# Reshaping a minibinder against a response regulator receiver domain

The target is a response regulator receiver domain-containing protein from Alphaproteobacteria: MTNILIIDDEPLICEMLDLLLSAEGYDVVTAMDGREGVSKFSDRHIDVVVTDIIMPEGDGLEVIQEIKDRNPHVKIIAISGGSRIGHVNLLEMASKLGAIKVFSKPLDHAELLKAIKECVNQMQGSNVIKLR

The starting design is a 70-residue minibinder: MRRRRRRRRSEARRRLKMIALIPKMEARIEELEAELAQADGGSEEAADLAEQIRQFRMEVELLKELLAQQ

Computed backbone of the complex, before any changes:
Amino acid sequence: MTNILIIDDEPLICEMLDLLLSAEGYDVVTAMDGREGVSKFSDRHIDVVVTDIIMPEGDGLEVIQEIKDRNPHVKIIAISGGSRIGHVNLLEMASKLGAIKVFSKPLDHAELLKAIKECVNQMQGSNVIKLR
Amino acid sequence: MRRRRRRRRSEARRRLKMIALIPKMEARIEELEAELAQADGGSEEAADLAEQIRQFRMEVELLKELLAQQ
């Protein structure tokens, strides 16, 4: 069972993503800020992180770095709002920090689900290393 | 059989949460529209509000589509 952590400061978006991803059979945990997100990541097994990088405290890129420091194998998908100055640079920075996929808002849920399925397939490929 | 009933309960519970989420998102859209009406046209604030409204409208339409399929 794939465990997904959603980090987004908008509770209705967290609730929506929880519903969509749970319907696909994933176990979903939500966090409404970066500190809660890192705490929940540290307290349990998480395979995929979906995080908004523009949050009121302005620490979304730090969340990516902190999570990667704790588990370099986790798959991170980053999301950014498209209307703010510098959002393109933030997506590029998220990718350089280790996000494997980046999206701008408004979020296309079909593309998000596709990206998560690709993450799961890559994990299964890595788990083929069971030959070790 | 017990696994099928547990799965049906999970699906029913998700459906109820989807139904409840629509009016919450519609209320949020109304709040954002009121804020947008008071924002300076062409400002970053107005653009951000418009983006949020578009996102929530897409969410509501997706929820309605999912409920119609189930």
């Amino acid at each position: 069972m794939t465990n997904i952590l959603i980090i987004d400061d908008e509770p209705l978006i967290c609730e929506m993503l929880d519903l969509l991803l749970s319907a696909e059979g994933y176990d979903v945990v939500t966090a409404m800020d970066g500190r809660e997100g890192v705490s929940k990541f540290s307290d349990r097994h998480i395979d995929v992180v979906v995080t908004d990088i523009i949050m009121p405290e302005g620490d979304g890129l730090e969340v990516i770095q902190e999570i990667k420091d704790r588990n370099p194998h986790v798959k991170i998908i980053a999301i950014s709002g498209g209307s703010r100055i510098g959002h393109v640079n933030l997506l590029e920075m998220a990718s350089k920090l280790g996000a494997i996929k980046v999206f701008s808002k408004p979020l296309d849920h079909a593309e998000l689900l596709k990206a998560i399925k690709e993450c799961v397939n890559q994990m299964q490929g890595s788990n083929v290393i069971k030959l070790r | 059989m017990r696994r099928r009933r547990r799965r049906r309960r999970s699906e029913a519970r998700r459906r109820l949460k989807m139904i409840a989420l629509i009016p919450k998102m519609e209320a949020r859209i109304e709040e954002l529209e009121a804020e947008l009406a008071q924002a300076d046209g062409g400002s970053e604030e107005a653009a951000d509000l418009a983006e949020q409204i578009r996102q929530f409208r897409m969410e509501v339409e997706l929820l309605k589509e999912l409920l119609a399929q189930q």

The target site has a hydrophobic helical face, formed by L12, I13, M16, L19 and L20 and edged by acidic E10 and E15. Beside it lie the G81–I85 and K105–D108 loops and H109. The binder's first helix rests on that face, while its second also reaches the loops.

All structures and outcomes here are computed, not measured. Each round changes the best binder so far, called the parent.

## Round 1: R14S and E51L

Is the R14S/E51L variant predicted to strengthen or weaken binding?

Result: Neither; predicted binding stays about the same, and the parent stays. On the first helix, S14 gives up arginine's contact with target A23. On the second, L51 trades hydrogen bonds to target G82 and S83 for packing against G82, K105 and P106, which may compensate.

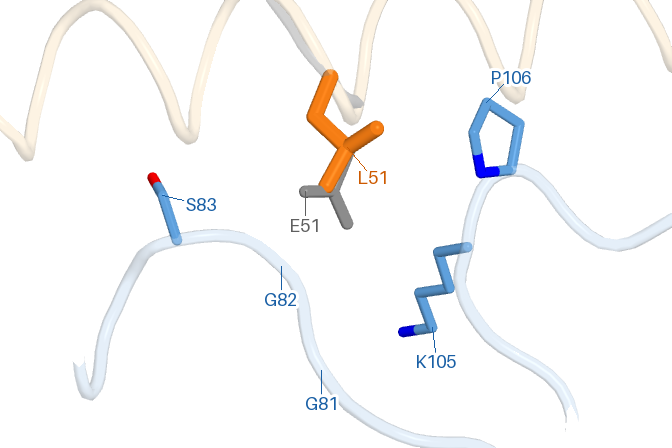
E51L beside target G81–S83, K105 and P106, with the old side chain gray, the new one orange and target residues blue. Here and below, any dashes link polar atoms that lie close in one sampled model; some don't hold up in repeat predictions, and the text doesn't count them.

## Round 2: R54T and E59S

Do R54T and E59S tend to improve or spoil binding?

Result: They improve predicted binding, and this design becomes the parent. On the second helix, T54 settles against target P106, where arginine has no stable partner. S59 meets target M16, giving up glutamate's contacts with I13 and H109. Smaller, uncharged residues may suit this largely hydrophobic surface, but neither change is tested alone.

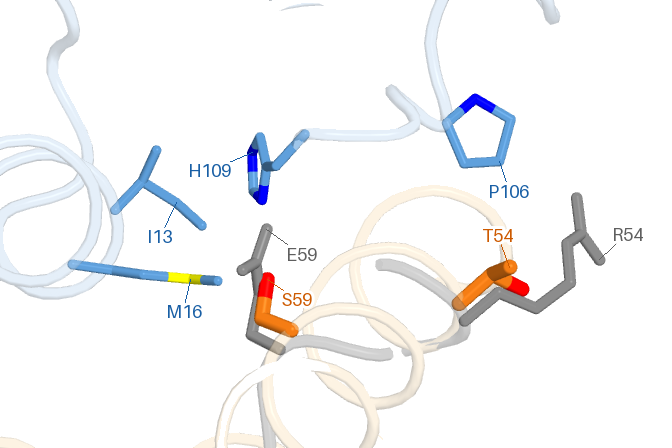
R54T and E59S with target I13, M16, P106 and H109.

## Round 3: L21H and E44D

Is binding gained or reduced with L21H and E44D?

Result: Reduced, by prediction, so both are dropped. First-helix L21 lies against target E15 and M16. Histidine adds contacts with L12 and L19, but brings a polar ring onto a greasy patch. On the second helix, the shorter D44 loses the salt bridge to target R84. Either could be responsible.

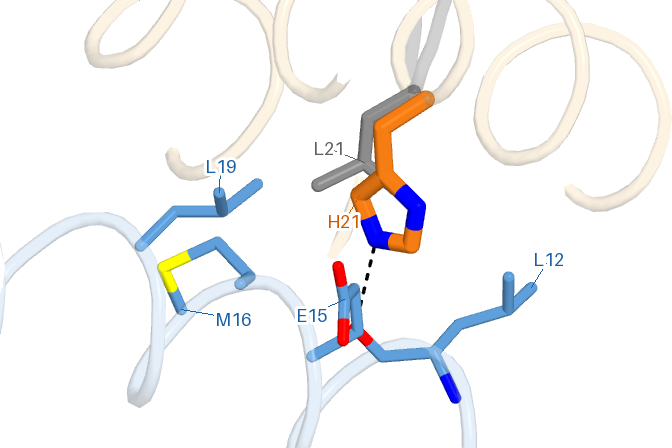
L21H with target L12, E15, M16 and L19.

## Round 4: M18R and L21H

What do M18R and L21H do to the interaction?

Result: They greatly loosen the modelled interaction, and the parent stays. First-helix M18 rests on target L19, which arginine only grazes. H21 hydrogen-bonds to target E15 and the L12 backbone, apparently too little return for replacing two hydrophobic side chains.

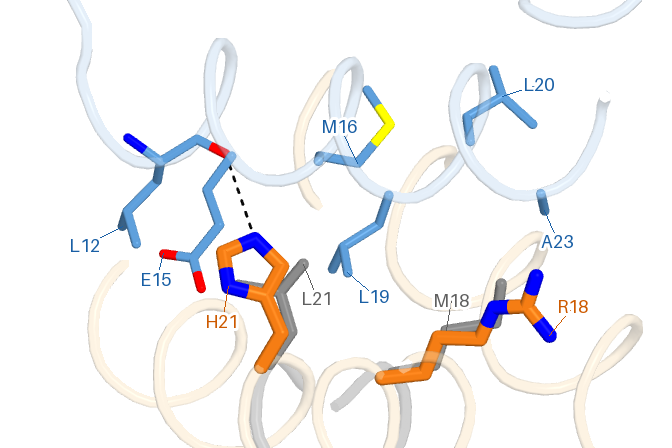
M18R and L21H with target L12, E15, M16, L19, L20 and A23.

## Round 5: L21K and L66Q

Do L21K and L66Q cost us anything in binding?

Result: Yes, predicted binding falls sharply, and neither is kept. In the parent, L21 covers target M16 and second-helix L66 brushes target L20. The variant cannot be placed reliably on the target, so there are no new contacts to explain the loss.

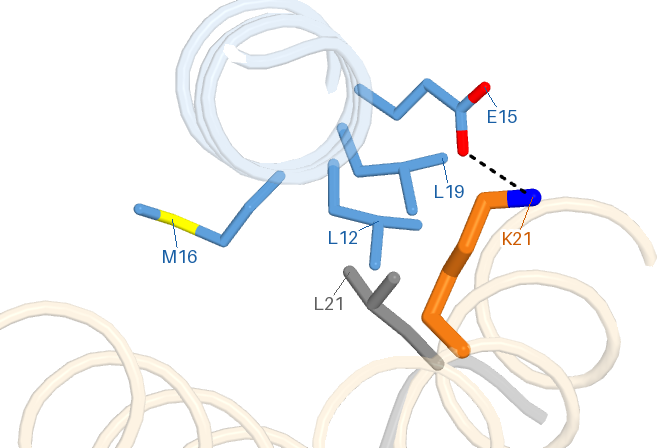
L21K with target L12, E15, M16 and L19.

## Round 6: L21E and E51L

Are L21E and E51L predicted to strengthen or weaken binding?

Result: Predicted to weaken it greatly; the parent stays. E21 leaves target M16 and puts a negative charge near target E15, whose salt bridge with binder K24 disappears. L51 again exchanges loop hydrogen bonds for packing. Since round 1 tolerates that exchange, repulsion at position 21 is a plausible cause.

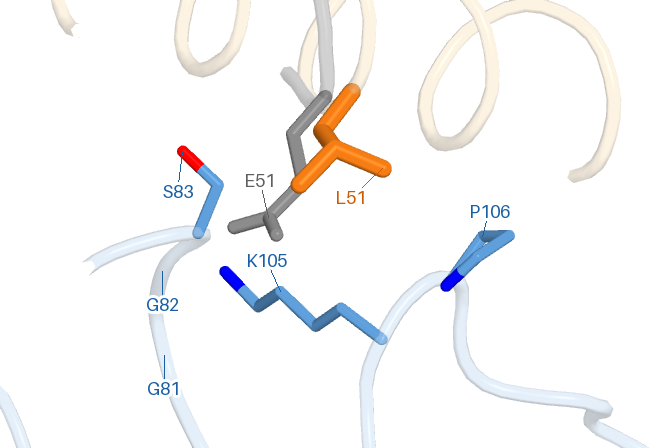
E51L with target G81–S83, K105 and P106.

## Round 7: L21R and E44L

Would you expect L21R and E44L to improve or spoil binding?

Result: They spoil predicted binding badly and are dropped. R21 forms a salt bridge with target E15, but loses M16, and binder K24 loses its own bridge to E15. L44 cannot pair with target R84. A complementary charge at position 21 seems insufficient to cover these losses.

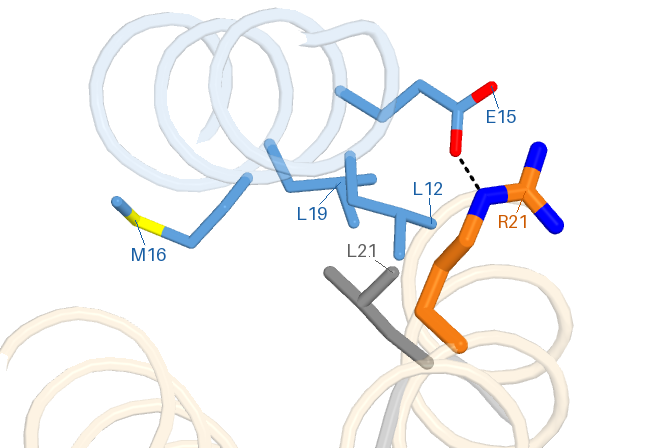
L21R with target L12, E15, M16 and L19.

## Round 8: K24M and R28N

Is binding gained or reduced with K24M and R28N?

Result: Predicted binding is reduced, and the parent stays. Both original first-helix residues lean on target L12. M24 preserves that contact but cannot form the salt bridge to E15, while the shorter N28 hardly reaches target E10 or L12. Long, basic side chains may suit this acid-rimmed patch.

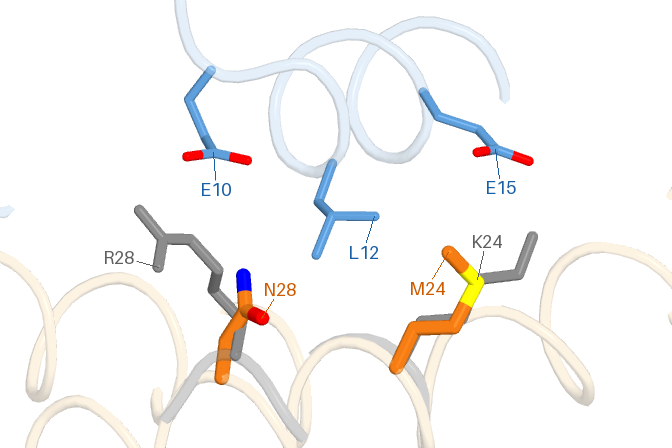
K24M and R28N with target E10, L12 and E15.

## Round 9: L21M and L66I

What do L21M and L66I do to the interaction?

Result: Nothing notable; the modelled interaction holds, as does the parent. M21 retains target E15 and M16 and extends to L12 and L19, while I66 skims target L20 as leucine does. Staying hydrophobic probably helps, though the salt bridges from binder K24 and E44 are lost.

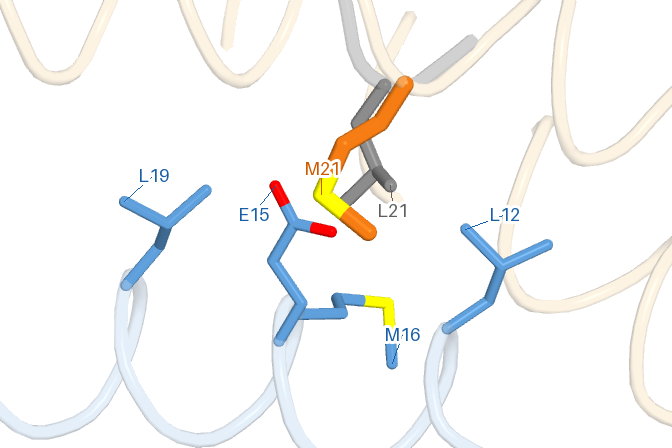
L21M with target L12, E15, M16 and L19.

## Round 10: Q55A and M58R

Do Q55A and M58R cost us any binding?

Result: Yes, predicted binding drops, and neither is kept. Second-helix Q55 fits against target P106, L107 and H109 and hydrogen-bonds to the L107 backbone. Alanine loses that bond and most of the packing. R58 adds a hydrogen bond to the target's P106 backbone, seemingly without making up the difference.

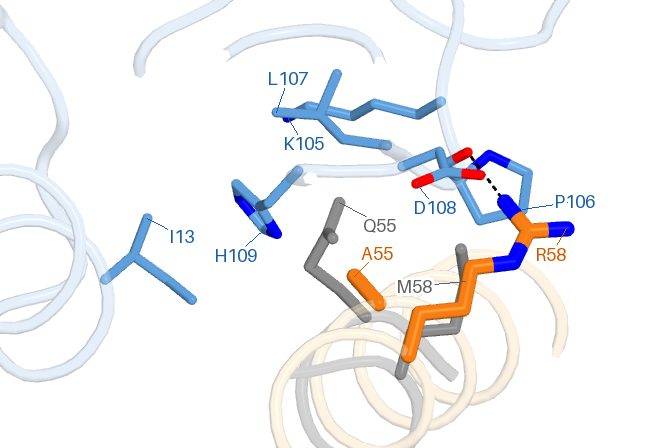
Q55A and M58R with target I13 and K105–H109.

## Round 11: E51M and F56H

Is the E51M/F56H variant predicted to bind more strongly or more weakly?

Result: Neither; predicted binding is about level, and the parent stays. M51 lies against target K105 and P106 instead of hydrogen-bonding to G82 and S83. On the same helix, H56 keeps target I13 but loses phenylalanine's contacts with E10 and L12. Both positions appear adaptable.

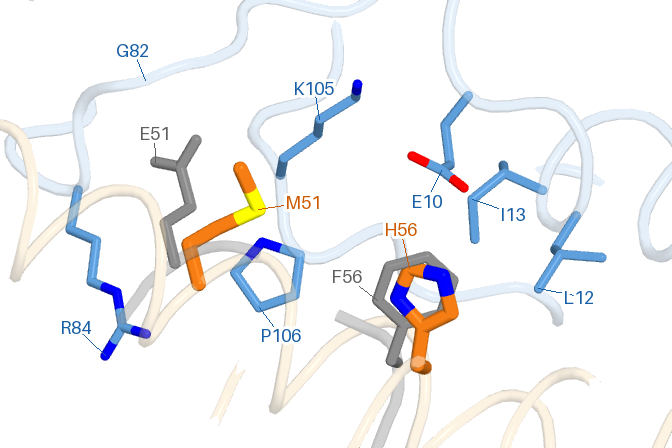
E51M and F56H with target E10, L12, I13, G82, R84, K105 and P106.

## Round 12: M18Y and Q55Y

Do M18Y and Q55Y tend to improve or spoil binding?

Result: They spoil it in the prediction and are dropped. Y18 keeps methionine's contact with target L19. Y55 spreads onto target I13 and K105 but loses the L107 backbone hydrogen bond, suggesting that bulk is a poor substitute for that bond.

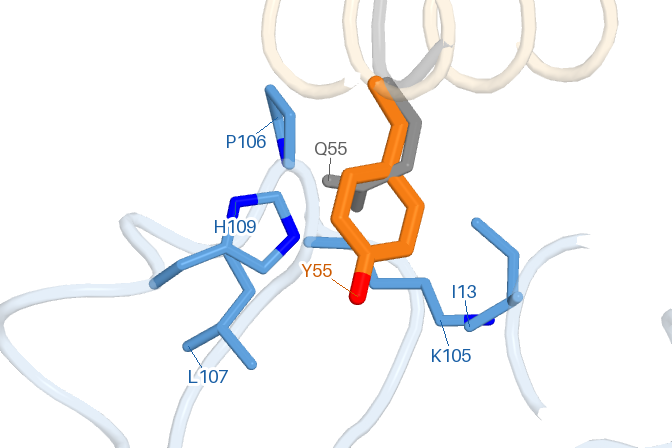
Q55Y with target I13, K105, P106, L107 and H109.

## Round 13: A47L and F56H

Is binding gained or reduced with A47L and F56H?

Result: Neither; computed binding is essentially unchanged, and the parent stays. Second-helix position 47 only brushes target S83, whether alanine or leucine. H56 holds target E10 and I13 while releasing L12, with no evident net cost.

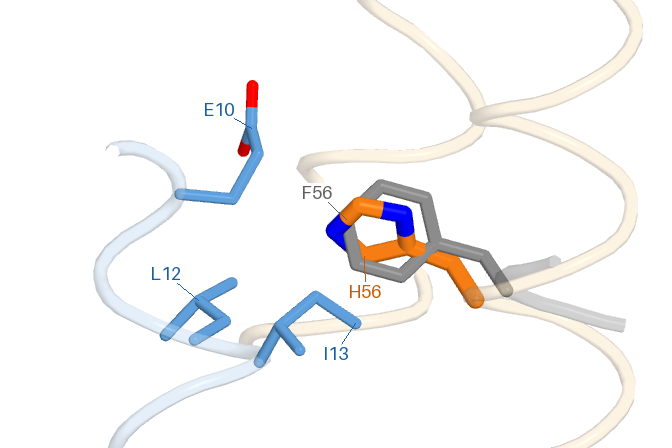
F56H with target E10, L12 and I13.

## Round 14: L21M and E44S

What do L21M and E44S do to the interaction?

Result: They loosen the predicted interaction, and neither is kept. M21 keeps leucine's contacts and adds target L19, while S44 loses the salt bridge to target R84. That bridge also vanishes in rounds 9 and 11 without a net penalty, so the contacts do not fully explain this outcome.

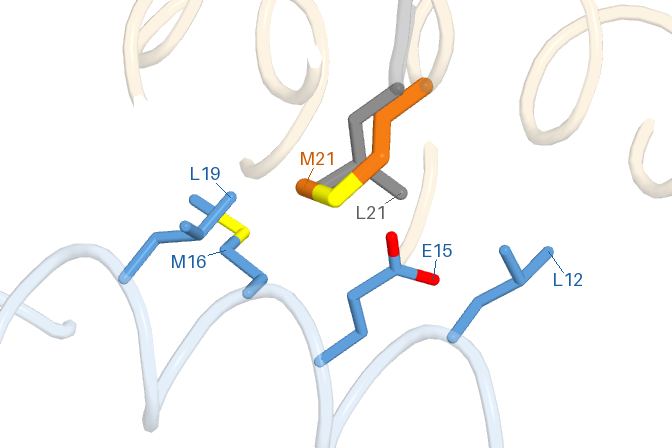
L21M with target L12, E15, M16 and L19.

## Round 15: Q55I and M58K

Do Q55I and M58K cost us anything?

Result: Yes, modelled binding weakens, and the parent stays. I55 touches target I13, K105 and P106, but its side chain cannot hydrogen-bond to L107. K58 leaves target D108 and only skims the loop. Losing glutamine's bond may again matter.

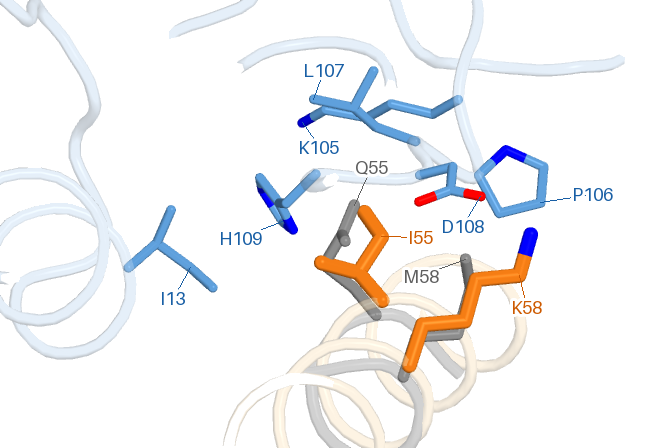
Q55I and M58K with target I13 and K105–H109.

## Round 16: R28N and S59L

Are R28N and S59L predicted to strengthen or weaken binding?

Result: Predicted to weaken it, so both are dropped. N28 still meets target L12, and L59 keeps target M16 while adding H109. The contacts offer no clear explanation; lost charge near target E10 or crowding at binder position 59 could contribute.

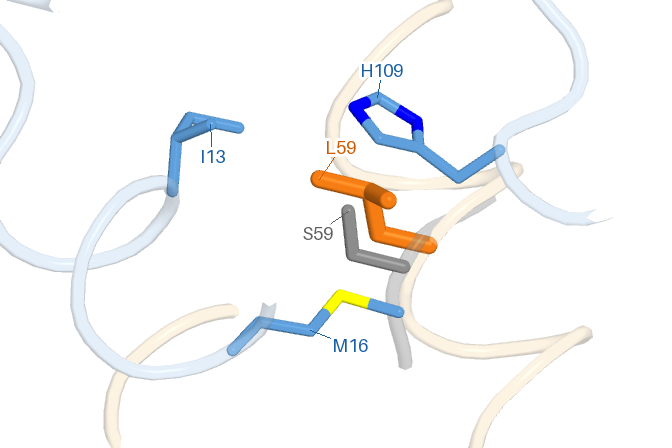
S59L with target I13, M16 and H109.

## Round 17: F56H and L62T

Would you expect F56H and L62T to improve or spoil binding?

Result: They improve predicted binding, giving a new parent. Second-helix T62 keeps leucine's contact with target H109, adds a hydrogen bond to it and reaches M16. H56 again holds target E10 and I13 without L12. Threonine's hydroxyl and methyl groups plausibly suit this mixed surface. F56H appears in two neutral variants, but L62T is never tested alone, so the gain belongs to the pair.

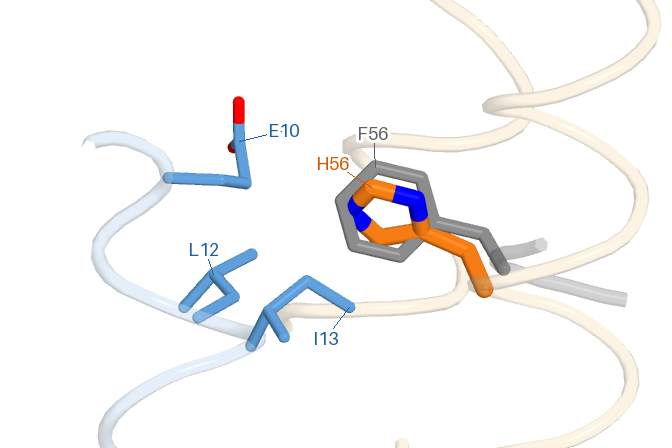
F56H with target E10, L12 and I13.

## Round 18: R9A and E51R

Is binding gained or reduced with R9A and E51R?

Result: Neither; predicted binding is about the same, and the parent stays. First-helix position 9 has no lasting target contact either way. R51 loses the backbone hydrogen bonds to target G82 and S83 and merely grazes the loops, again suggesting those bonds are dispensable.

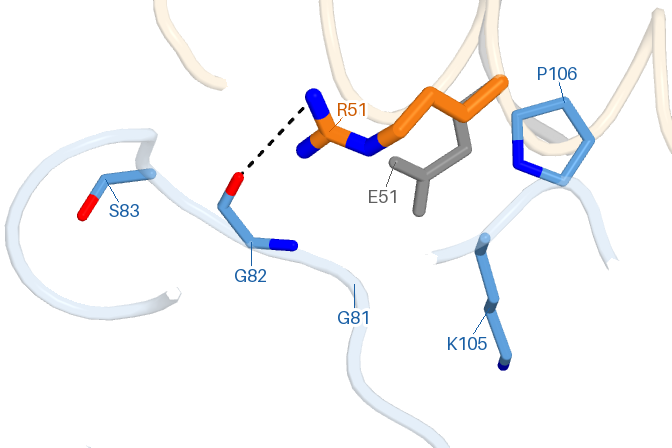
E51R with target G81–S83, K105 and P106.

## The final design and what the target wants

The best design comes from round 17, carries R54T, F56H, E59S and L62T, and is predicted to bind far better than the start: MRRRRRRRRSEARRRLKMIALIPKMEARIEELEAELAQADGGSEEAADLAEQITQHRMSVETLKELLAQQ

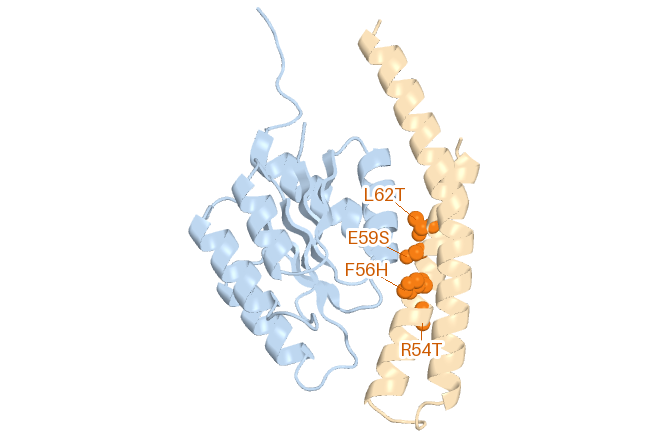
The final complex, with the target pale blue, the binder pale orange and side chains that differ from the start as orange spheres.

On the binder's first helix, the predictions favor leucine or methionine at 21 over target M16, a hydrophobic residue at 18 against target L19, and long, basic residues at 24 and 28 across target L12.

On the second helix, they favor Q55, hydrogen-bonded to the target's L107 backbone, among small polar residues: T54 on target P106, S59 on target M16 and T62 bonded to target H109. Histidine fits at 56, E44 is worth keeping near target R84, and position 51 accepts varied chemistry.

Because the changes come in pairs, these preferences are inferences. The predictions argue against replacing Q55 or shortening R28, and most strongly against a charged or polar residue at binder position 21.